A tryptophan on a helix, among alanine, methionine and glutamate neighbours, marked this site on an Arm DNA-binding domain-containing protein from Pseudomonadota. The binder was a 121-residue nanobody, numbered sequentially along its chain, as was the target. Every structure and binding outcome described here was computed rather than measured.

Target sequence: MLTNLALKALKPEPKPYKKSDGGGLFILVEANGSKLWRFTYRHKGKQKLLSGGRFPQVSLVEARAWREMMKHQLALGLDPSEERRKEAEATSVGEGSSFEDVAREWLEARMLS

Starting nanobody: QVQLQESGGGLVQAGGSLRLSCAASGRTYTLFSMGWFRQAPGKEREFVAAIKIYDDSTNYADSVKGRFTISRDNAKNTVYLQMNSLKPEDTAVYYCAASTRPNSDFRPNYWGQGTQVTVSS

This is the structural model for those sequences.
């Protein structure tokens, strides 16, 4: 389980690494020092990955709440990745993830499995 | 898509109270936070209050702290703004707003049409 102290103490390493908070939530620490929230899950037998923003702009409490919101969508039988795509289409171009962001998330999810 | 509908605006004397409501419909399971902005004539739209859906934590603009209270009904996708000790400078169109993103800042991507609040001296 992560703490705010542990998150602040994470340092970049030559290779990106991750630290789990459980339930599919983890922080990805990139070589440049960026700390990125990720949520991984399975849907219809496929491994998937979502970006949850950057620490500390998205706090530990907020990231955990985001995980619970994604899990709620799964409990409703929805795919959180598809719901993000639908919202991007509905709310104007330029507010959501680009095609490259979605493709990168798909590739990262495949590599995790 | 999320739709937001405000209600409860009107005319009130200074020192009085009003309660605004905002009902959300559509894909409400995507909402992370809801809140209120306001815009007085000739001024830019300004933040008033926000509430996070997951734990009901709240934020307020300094100009309204202690006078305004945001709350929500857990069973209904509805938020409320209780406005007490109203002043003429609170006169504005009040907009309900909602965000689907887990940011520390309230950065809405859905907006209502607004409701007029007028505070007379």

That tryptophan, target Trp66, lay beside the binder's CDR3 in the starting model. CDR2 met the same helix around target Glu62 and Ala65, while CDR1 reached across to Glu83 on another helix. All mutations were made in the binder.

## Mutant 1

For p.Tyr29Lys in CDR1 with p.Tyr54His in CDR2, the prediction was a large regression from the starting design. Tyr29 had rested against target Gln73, Leu78 and Glu83, hydrogen-bonding to the last, and Tyr54 had covered target Val61, Glu62 and Ala65. The mutant could not be placed reliably. Lost aromatic surface may have mattered, but neither mutation could be blamed individually.

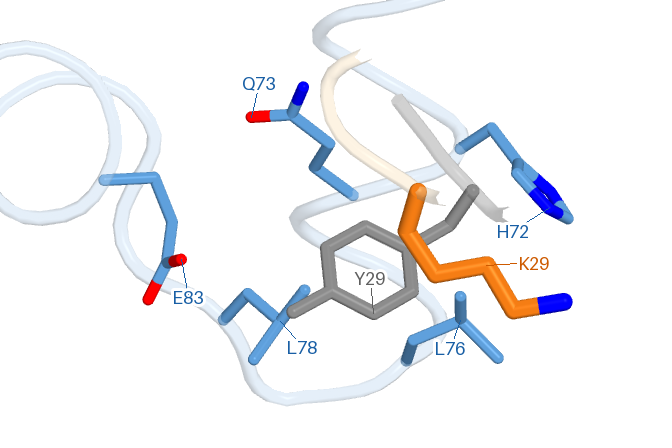
Binder p.Tyr29Lys near target Gln73, Leu78 and Glu83, with the old side chain gray, the new one orange and target residues blue. Throughout, dashed lines are the polar contacts of just the one model drawn; the text follows the consensus of the predictions, so the two can differ.

## Mutant 2

The computed binding call for p.Tyr29Arg in CDR1 with p.Ser104Asn in CDR3 was essentially no change. Arg29 gave up the tyrosine's hold on target Glu83 but still lay against Leu78, and its backbone bonded to Gln73. Like the serine, Asn104 hydrogen-bonded to the backbone of target Gln57, and it also reached that of Pro56. Gains and losses may have balanced, and the starting design was retained.

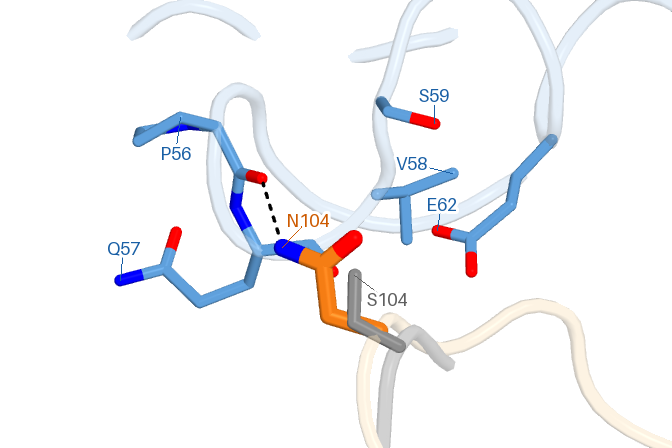
Binder p.Ser104Asn beside target Pro56, Gln57 and Glu62.

## Mutant 3

In the model, p.Arg27Lys with p.Thr30Ser, both in CDR1, appeared to leave binding about the same. Lys27 preserved the salt bridge to target Glu83, although it lost arginine's hydrogen bond to that residue's backbone and sat near the like charge of target Lys86. Ser30, like the threonine, only grazed target Met69 and Gln73. Keeping the positive charge may have sufficed. Neither mutation was adopted.

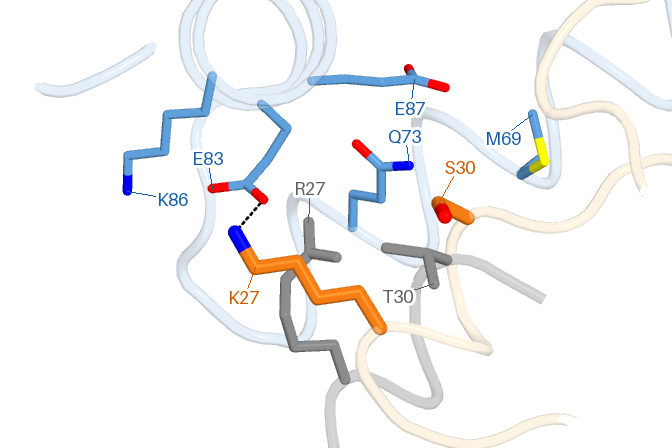
Binder p.Arg27Lys and p.Thr30Ser with target Met69, Gln73, Glu83 and Lys86.

## Mutant 4

In silico, the affinity of the CDR3 mutant p.Arg101Asp with p.Asn103Gly declined relative to the starting design. Arg101 had held no stable contact, and Asn103 had only brushed target Gln57, Val58 and Glu62. No dependable pose emerged, and such sparse contacts did not explain why. Added negative charge near a glutamate-rich surface, or a looser loop, might have contributed.

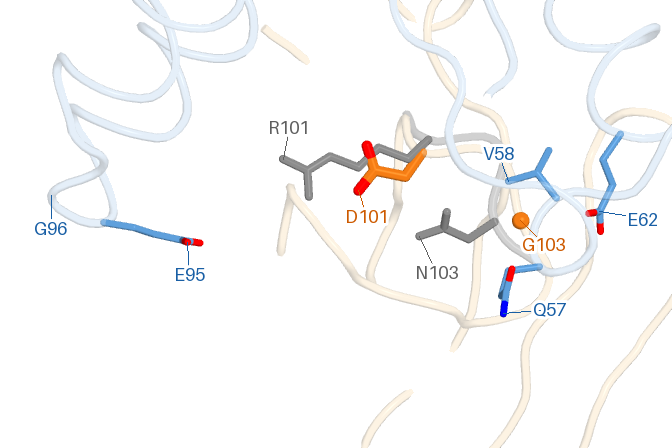
Binder p.Arg101Asp and p.Asn103Gly with target Gln57, Val58, Glu62 and Glu95.

## Mutant 5

The CDR3 mutation p.Ser104Pro gave a predicted improvement and became the best design so far. Ser104 had hydrogen-bonded to the backbone of target Gln57 and to Glu62, whereas proline simply leaned on Gln57. Elsewhere, binder Phe32 and Tyr54 stopped packing against Glu62 and Lys52 began to, while Phe32 gained target Ala65 and the Tyr29 backbone bonded to target Gln73. Proline restricts backbone motion, so a better-organized loop may have outweighed the lost hydrogen bonds.

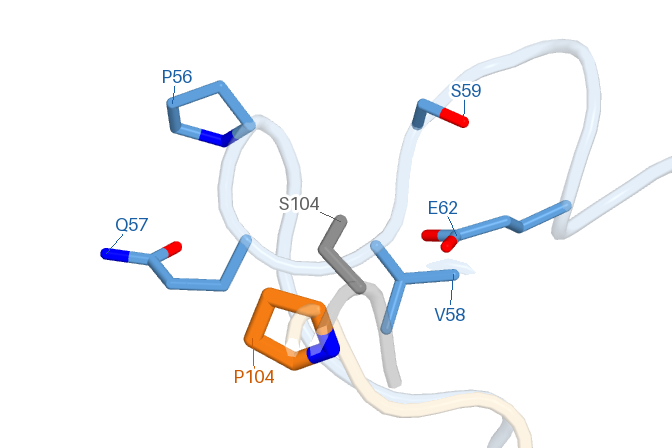
Binder p.Ser104Pro beside target Gln57, Val58 and Glu62.

## Mutant 6

The modelled call for p.Tyr54Ile in CDR2 with p.Arg101Gln in CDR3 was a heavy loss against the best design so far. Tyr54 had by now lain along target Ala65, Glu68, Met69 and His72, with a hydrogen bond to the histidine. Arg101 had touched target Glu95, close to the like charge of Arg84. The mutant's placement was uncertain. Isoleucine lacks tyrosine's reach and hydroxyl, a plausible cost that could not be separated from the second mutation.

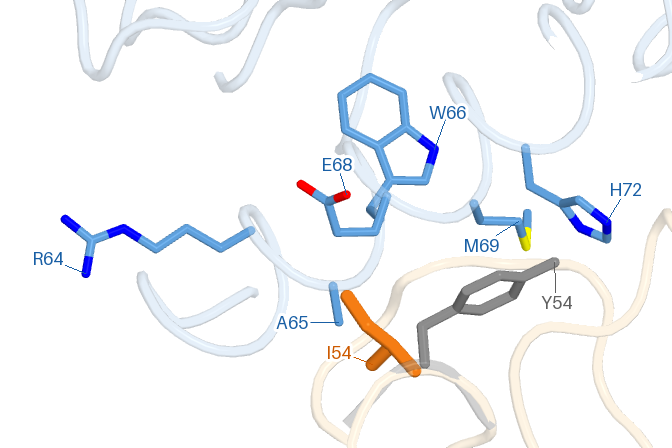
Binder p.Tyr54Ile laid onto the earlier design's pose, with target Ala65, Glu68, Met69 and His72.

## Mutant 7

The CDR3 mutation p.Thr100Tyr appeared to impair predicted binding severely. Thr100 had sat against target Glu87, and with tyrosine there the complex had no trustworthy arrangement. A large ring may not have fitted where a short, branched side chain had met the helix.

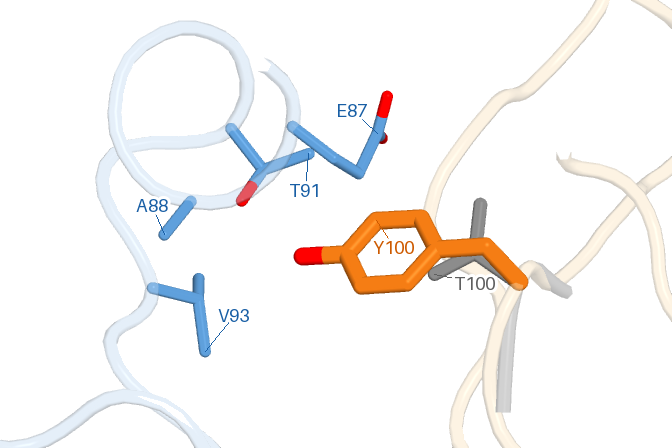
Binder p.Thr100Tyr laid onto the earlier design's pose, with target Glu87, Ala88 and Thr91.

## Mutant 8

With p.Asn103Gly alone in CDR3, computed affinity fell far below that of the best design so far. Asn103 had made only glancing contact with target Glu62, yet the mutant yielded no reliable pose. Contacts did not account for this. Glycine's backbone freedom may have unsettled the loop between binder Pro102 and Pro104.

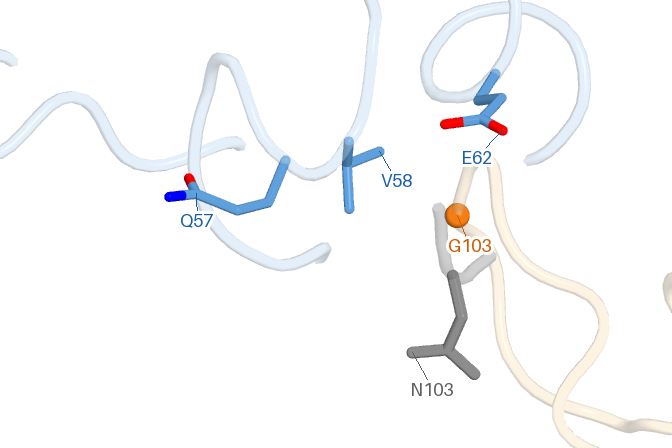
Binder p.Asn103Gly laid onto the earlier design's pose, with target Gln57, Val58 and Glu62.

## Mutant 9

The prediction for p.Pro102Val in CDR3 was a large regression. Valine packed against target Val58 and Trp66 just as proline had, and both suit such a nonpolar patch. Binder Asn109 gained a hydrogen bond to target Glu87, while binder Tyr54 lost its bond to His72. That exchange hardly explained so large a drop, and valine may have strained the loop in this sequence context.

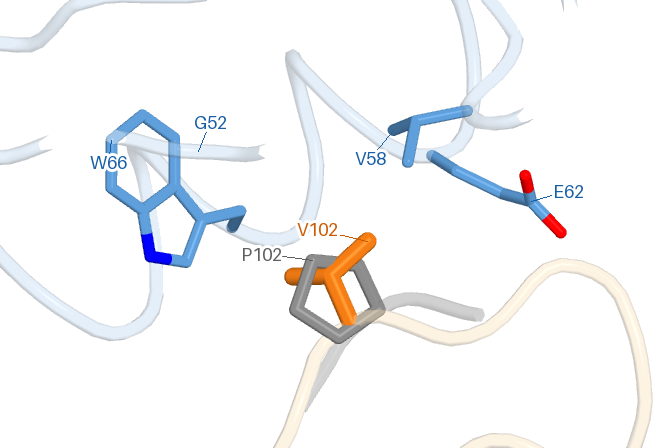
Binder p.Pro102Val with target Val58 and Trp66.

## Mutant 10

The computed call for p.Tyr110Lys, at the end of CDR3, was a steep loss. Tyr110 had hydrogen-bonded to target Glu87 and lain against both it and Thr91. Lysine could in principle pair with the glutamate, but no convincing pose was found. Charge was apparently a poor substitute for a ring that supplied both packing and a hydrogen bond.

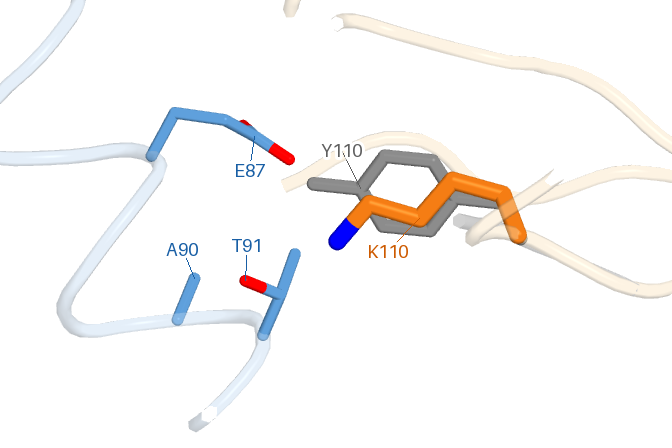
Binder p.Tyr110Lys laid onto the earlier design's pose, with target Glu87, Ala90 and Thr91.

## Mutant 11

In the model, p.Thr100Ala in CDR3 appeared to weaken binding greatly. It removed most of the side chain that had rested on target Glu87, and the binder could not be positioned with confidence. Since the much larger tyrosine had also fared badly, this position seemed to need something close to threonine's size and shape.

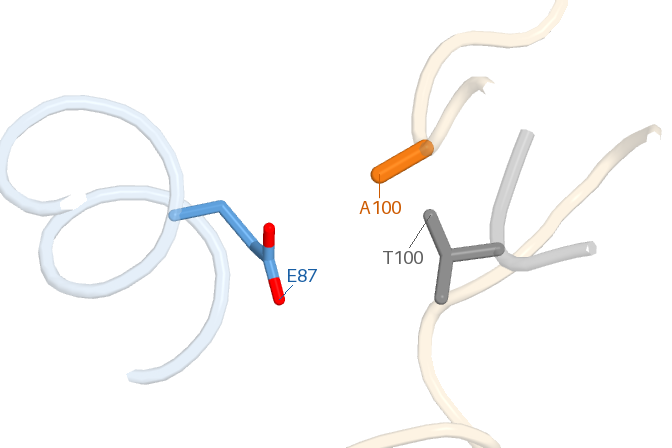
Binder p.Thr100Ala beside target Glu87.

## Mutant 12

In silico, the affinity of the CDR1 mutant p.Tyr29Leu with p.Phe32Leu declined sharply. Tyr29 had spanned target Gln73, Leu76, Leu78 and Glu83, its hydroxyl able to bond to the glutamate, and Phe32 had covered target Ala65, Trp66 and Met69. The mutant had no dependable pose. Leucines kept the hydrophobic character but perhaps filled these surfaces too poorly, although the separate costs remained unknown.

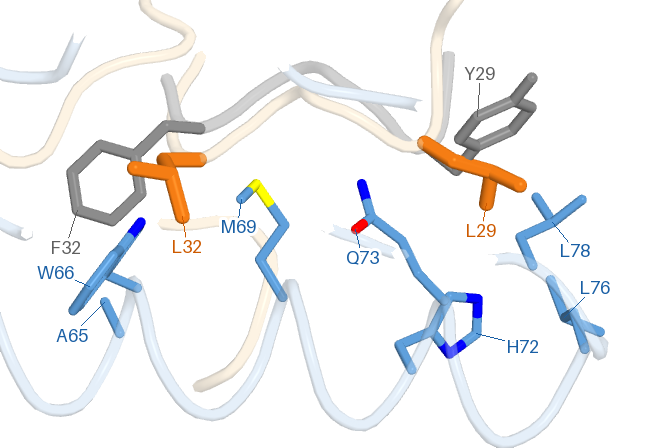
Binder p.Tyr29Leu and p.Phe32Leu with target Trp66, Met69, Gln73 and Leu78.

## Mutant 13

Together, the CDR3 mutations p.Pro102Val and p.Asn103Gly gave a predicted improvement and were carried forward with Pro104 as the best design so far. Val102 retained proline's packing on target Val58 and Trp66, and Gly103 only skimmed Val58 and Glu62, much as asparagine had skimmed Glu62. Binder Asn109 again gained its hydrogen bond to target Glu87, but this time Tyr54 kept its bond to His72.

Each mutation alone had been strongly unfavorable in the same background, so the benefit belonged to the pair. Glycine may have supplied the backbone freedom needed to seat valine, while valine may have suited a loop shape that proline could not share with glycine.

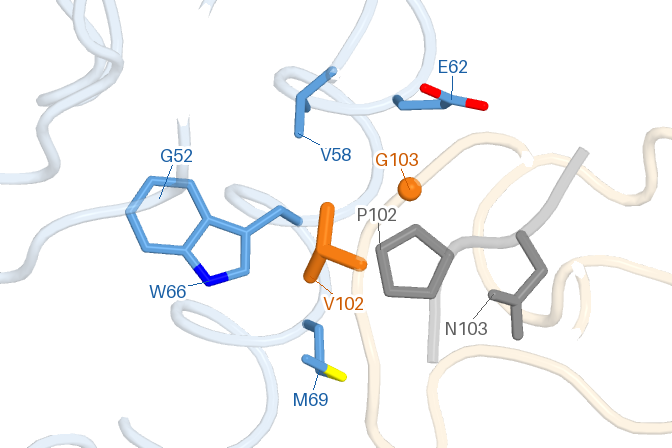
Binder p.Pro102Val and p.Asn103Gly with target Val58, Glu62 and Trp66.

## Mutant 14

The modelled call for p.Thr30Tyr in CDR1 with p.Arg107Ser in CDR3 was a large loss against the new best design. Thr30 had lightly touched target Met69, Gln73 and Glu87, while Arg107 had no lasting contact. The resulting pose was unreliable. Tyrosine may have crowded the space between the target helices, but its effect was not isolated.

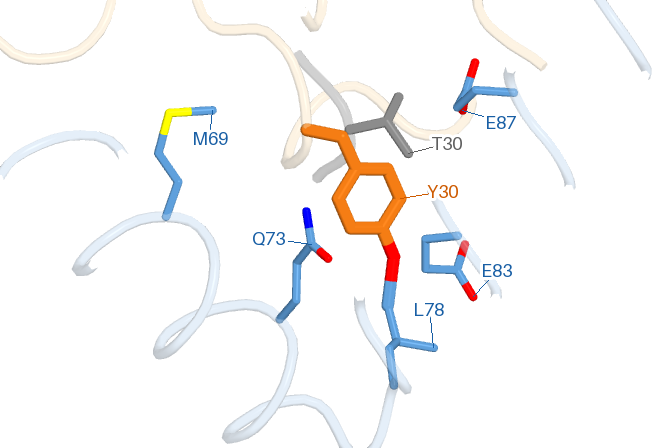
Binder p.Thr30Tyr with target Met69, Gln73 and Glu87.

## Mutant 15

The CDR1 mutation p.Phe32Asp appeared to impair predicted binding. Phe32 had packed against target Glu62, Ala65, Trp66 and Met69, whereas aspartate scarcely reached Met69. Binder Lys52 also stopped packing on Glu62, though Asn109 picked up target Thr91. A short, charged side chain probably left the nonpolar patch poorly covered and brought negative charge near Glu62.

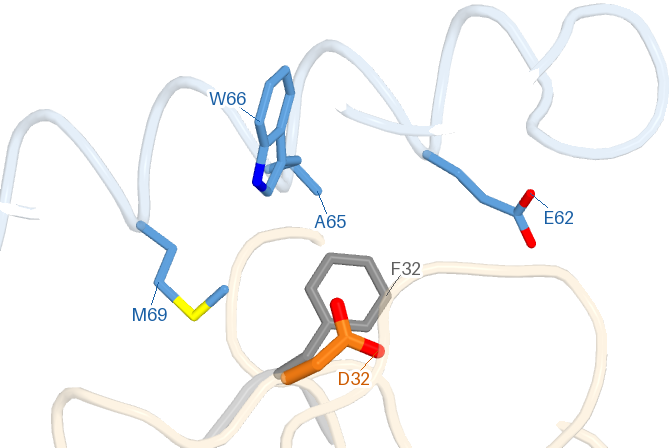
Binder p.Phe32Asp with target Glu62, Ala65, Trp66 and Met69.

## Mutant 16

With p.Leu31Ile in CDR1 and p.Arg107Leu in CDR3, computed affinity was on par with the best design so far. Either side chain at binder position 31 only brushed target Met69, and neither at 107 engaged the target consistently. Binder Thr100 gained a hydrogen bond to target Glu87 and Asn109 met Thr91, without evident benefit. These peripheral mutations were not kept.

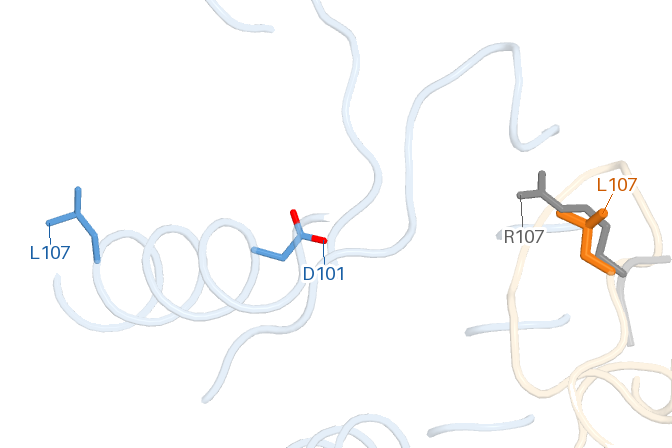
Binder p.Arg107Leu with the target's Asp101 and Leu107.

## The final design and the target's preferences

The best design overall was mutant 13, carrying p.Pro102Val, p.Asn103Gly and p.Ser104Pro. It was predicted to bind far better than the starting nanobody, with a confidently modelled interface.

Final nanobody: QVQLQESGGGLVQAGGSLRLSCAASGRTYTLFSMGWFRQAPGKEREFVAAIKIYDDSTNYADSVKGRFTISRDNAKNTVYLQMNSLKPEDTAVYYCAASTRVGPDFRPNYWGQGTQVTVSS

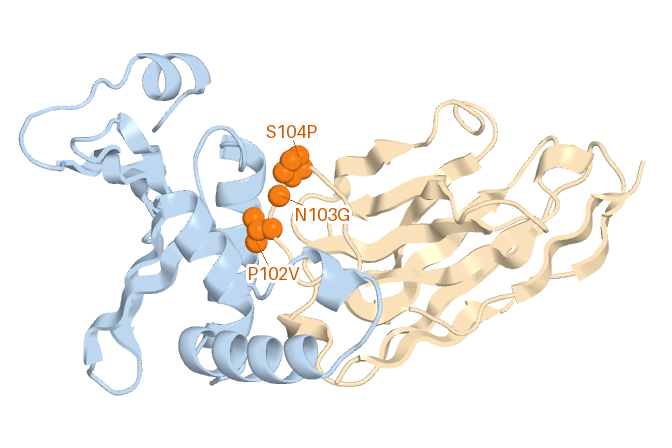
The final complex, with the target pale blue, the binder pale orange and side chains differing from the start shown as orange spheres.

The predictions favored nonpolar cover around target Trp66, supplied by binder Phe32 over Ala65, Trp66 and Met69 and by Val102 against Val58 and Trp66. Valine was favored only alongside Gly103, in a loop that already carried Pro104. On the flanks, the best models kept Tyr54 near target His72 and Tyr29 near Leu78 and Glu83, although these tyrosines were replaced only in double mutants and one with Arg29 was tolerated.

The target's glutamates were met by positive or hydrogen-bonding partners: binder Lys52 at Glu62, Arg27 at Glu83 and Glu87, and Asn109 and Tyr110 at Glu87, with the compact Thr100 packed alongside. The predictions argued against aspartate at binder position 32, lysine at 110, a much larger or smaller residue at 100, and making either half of the Val102–Gly103 change without the other.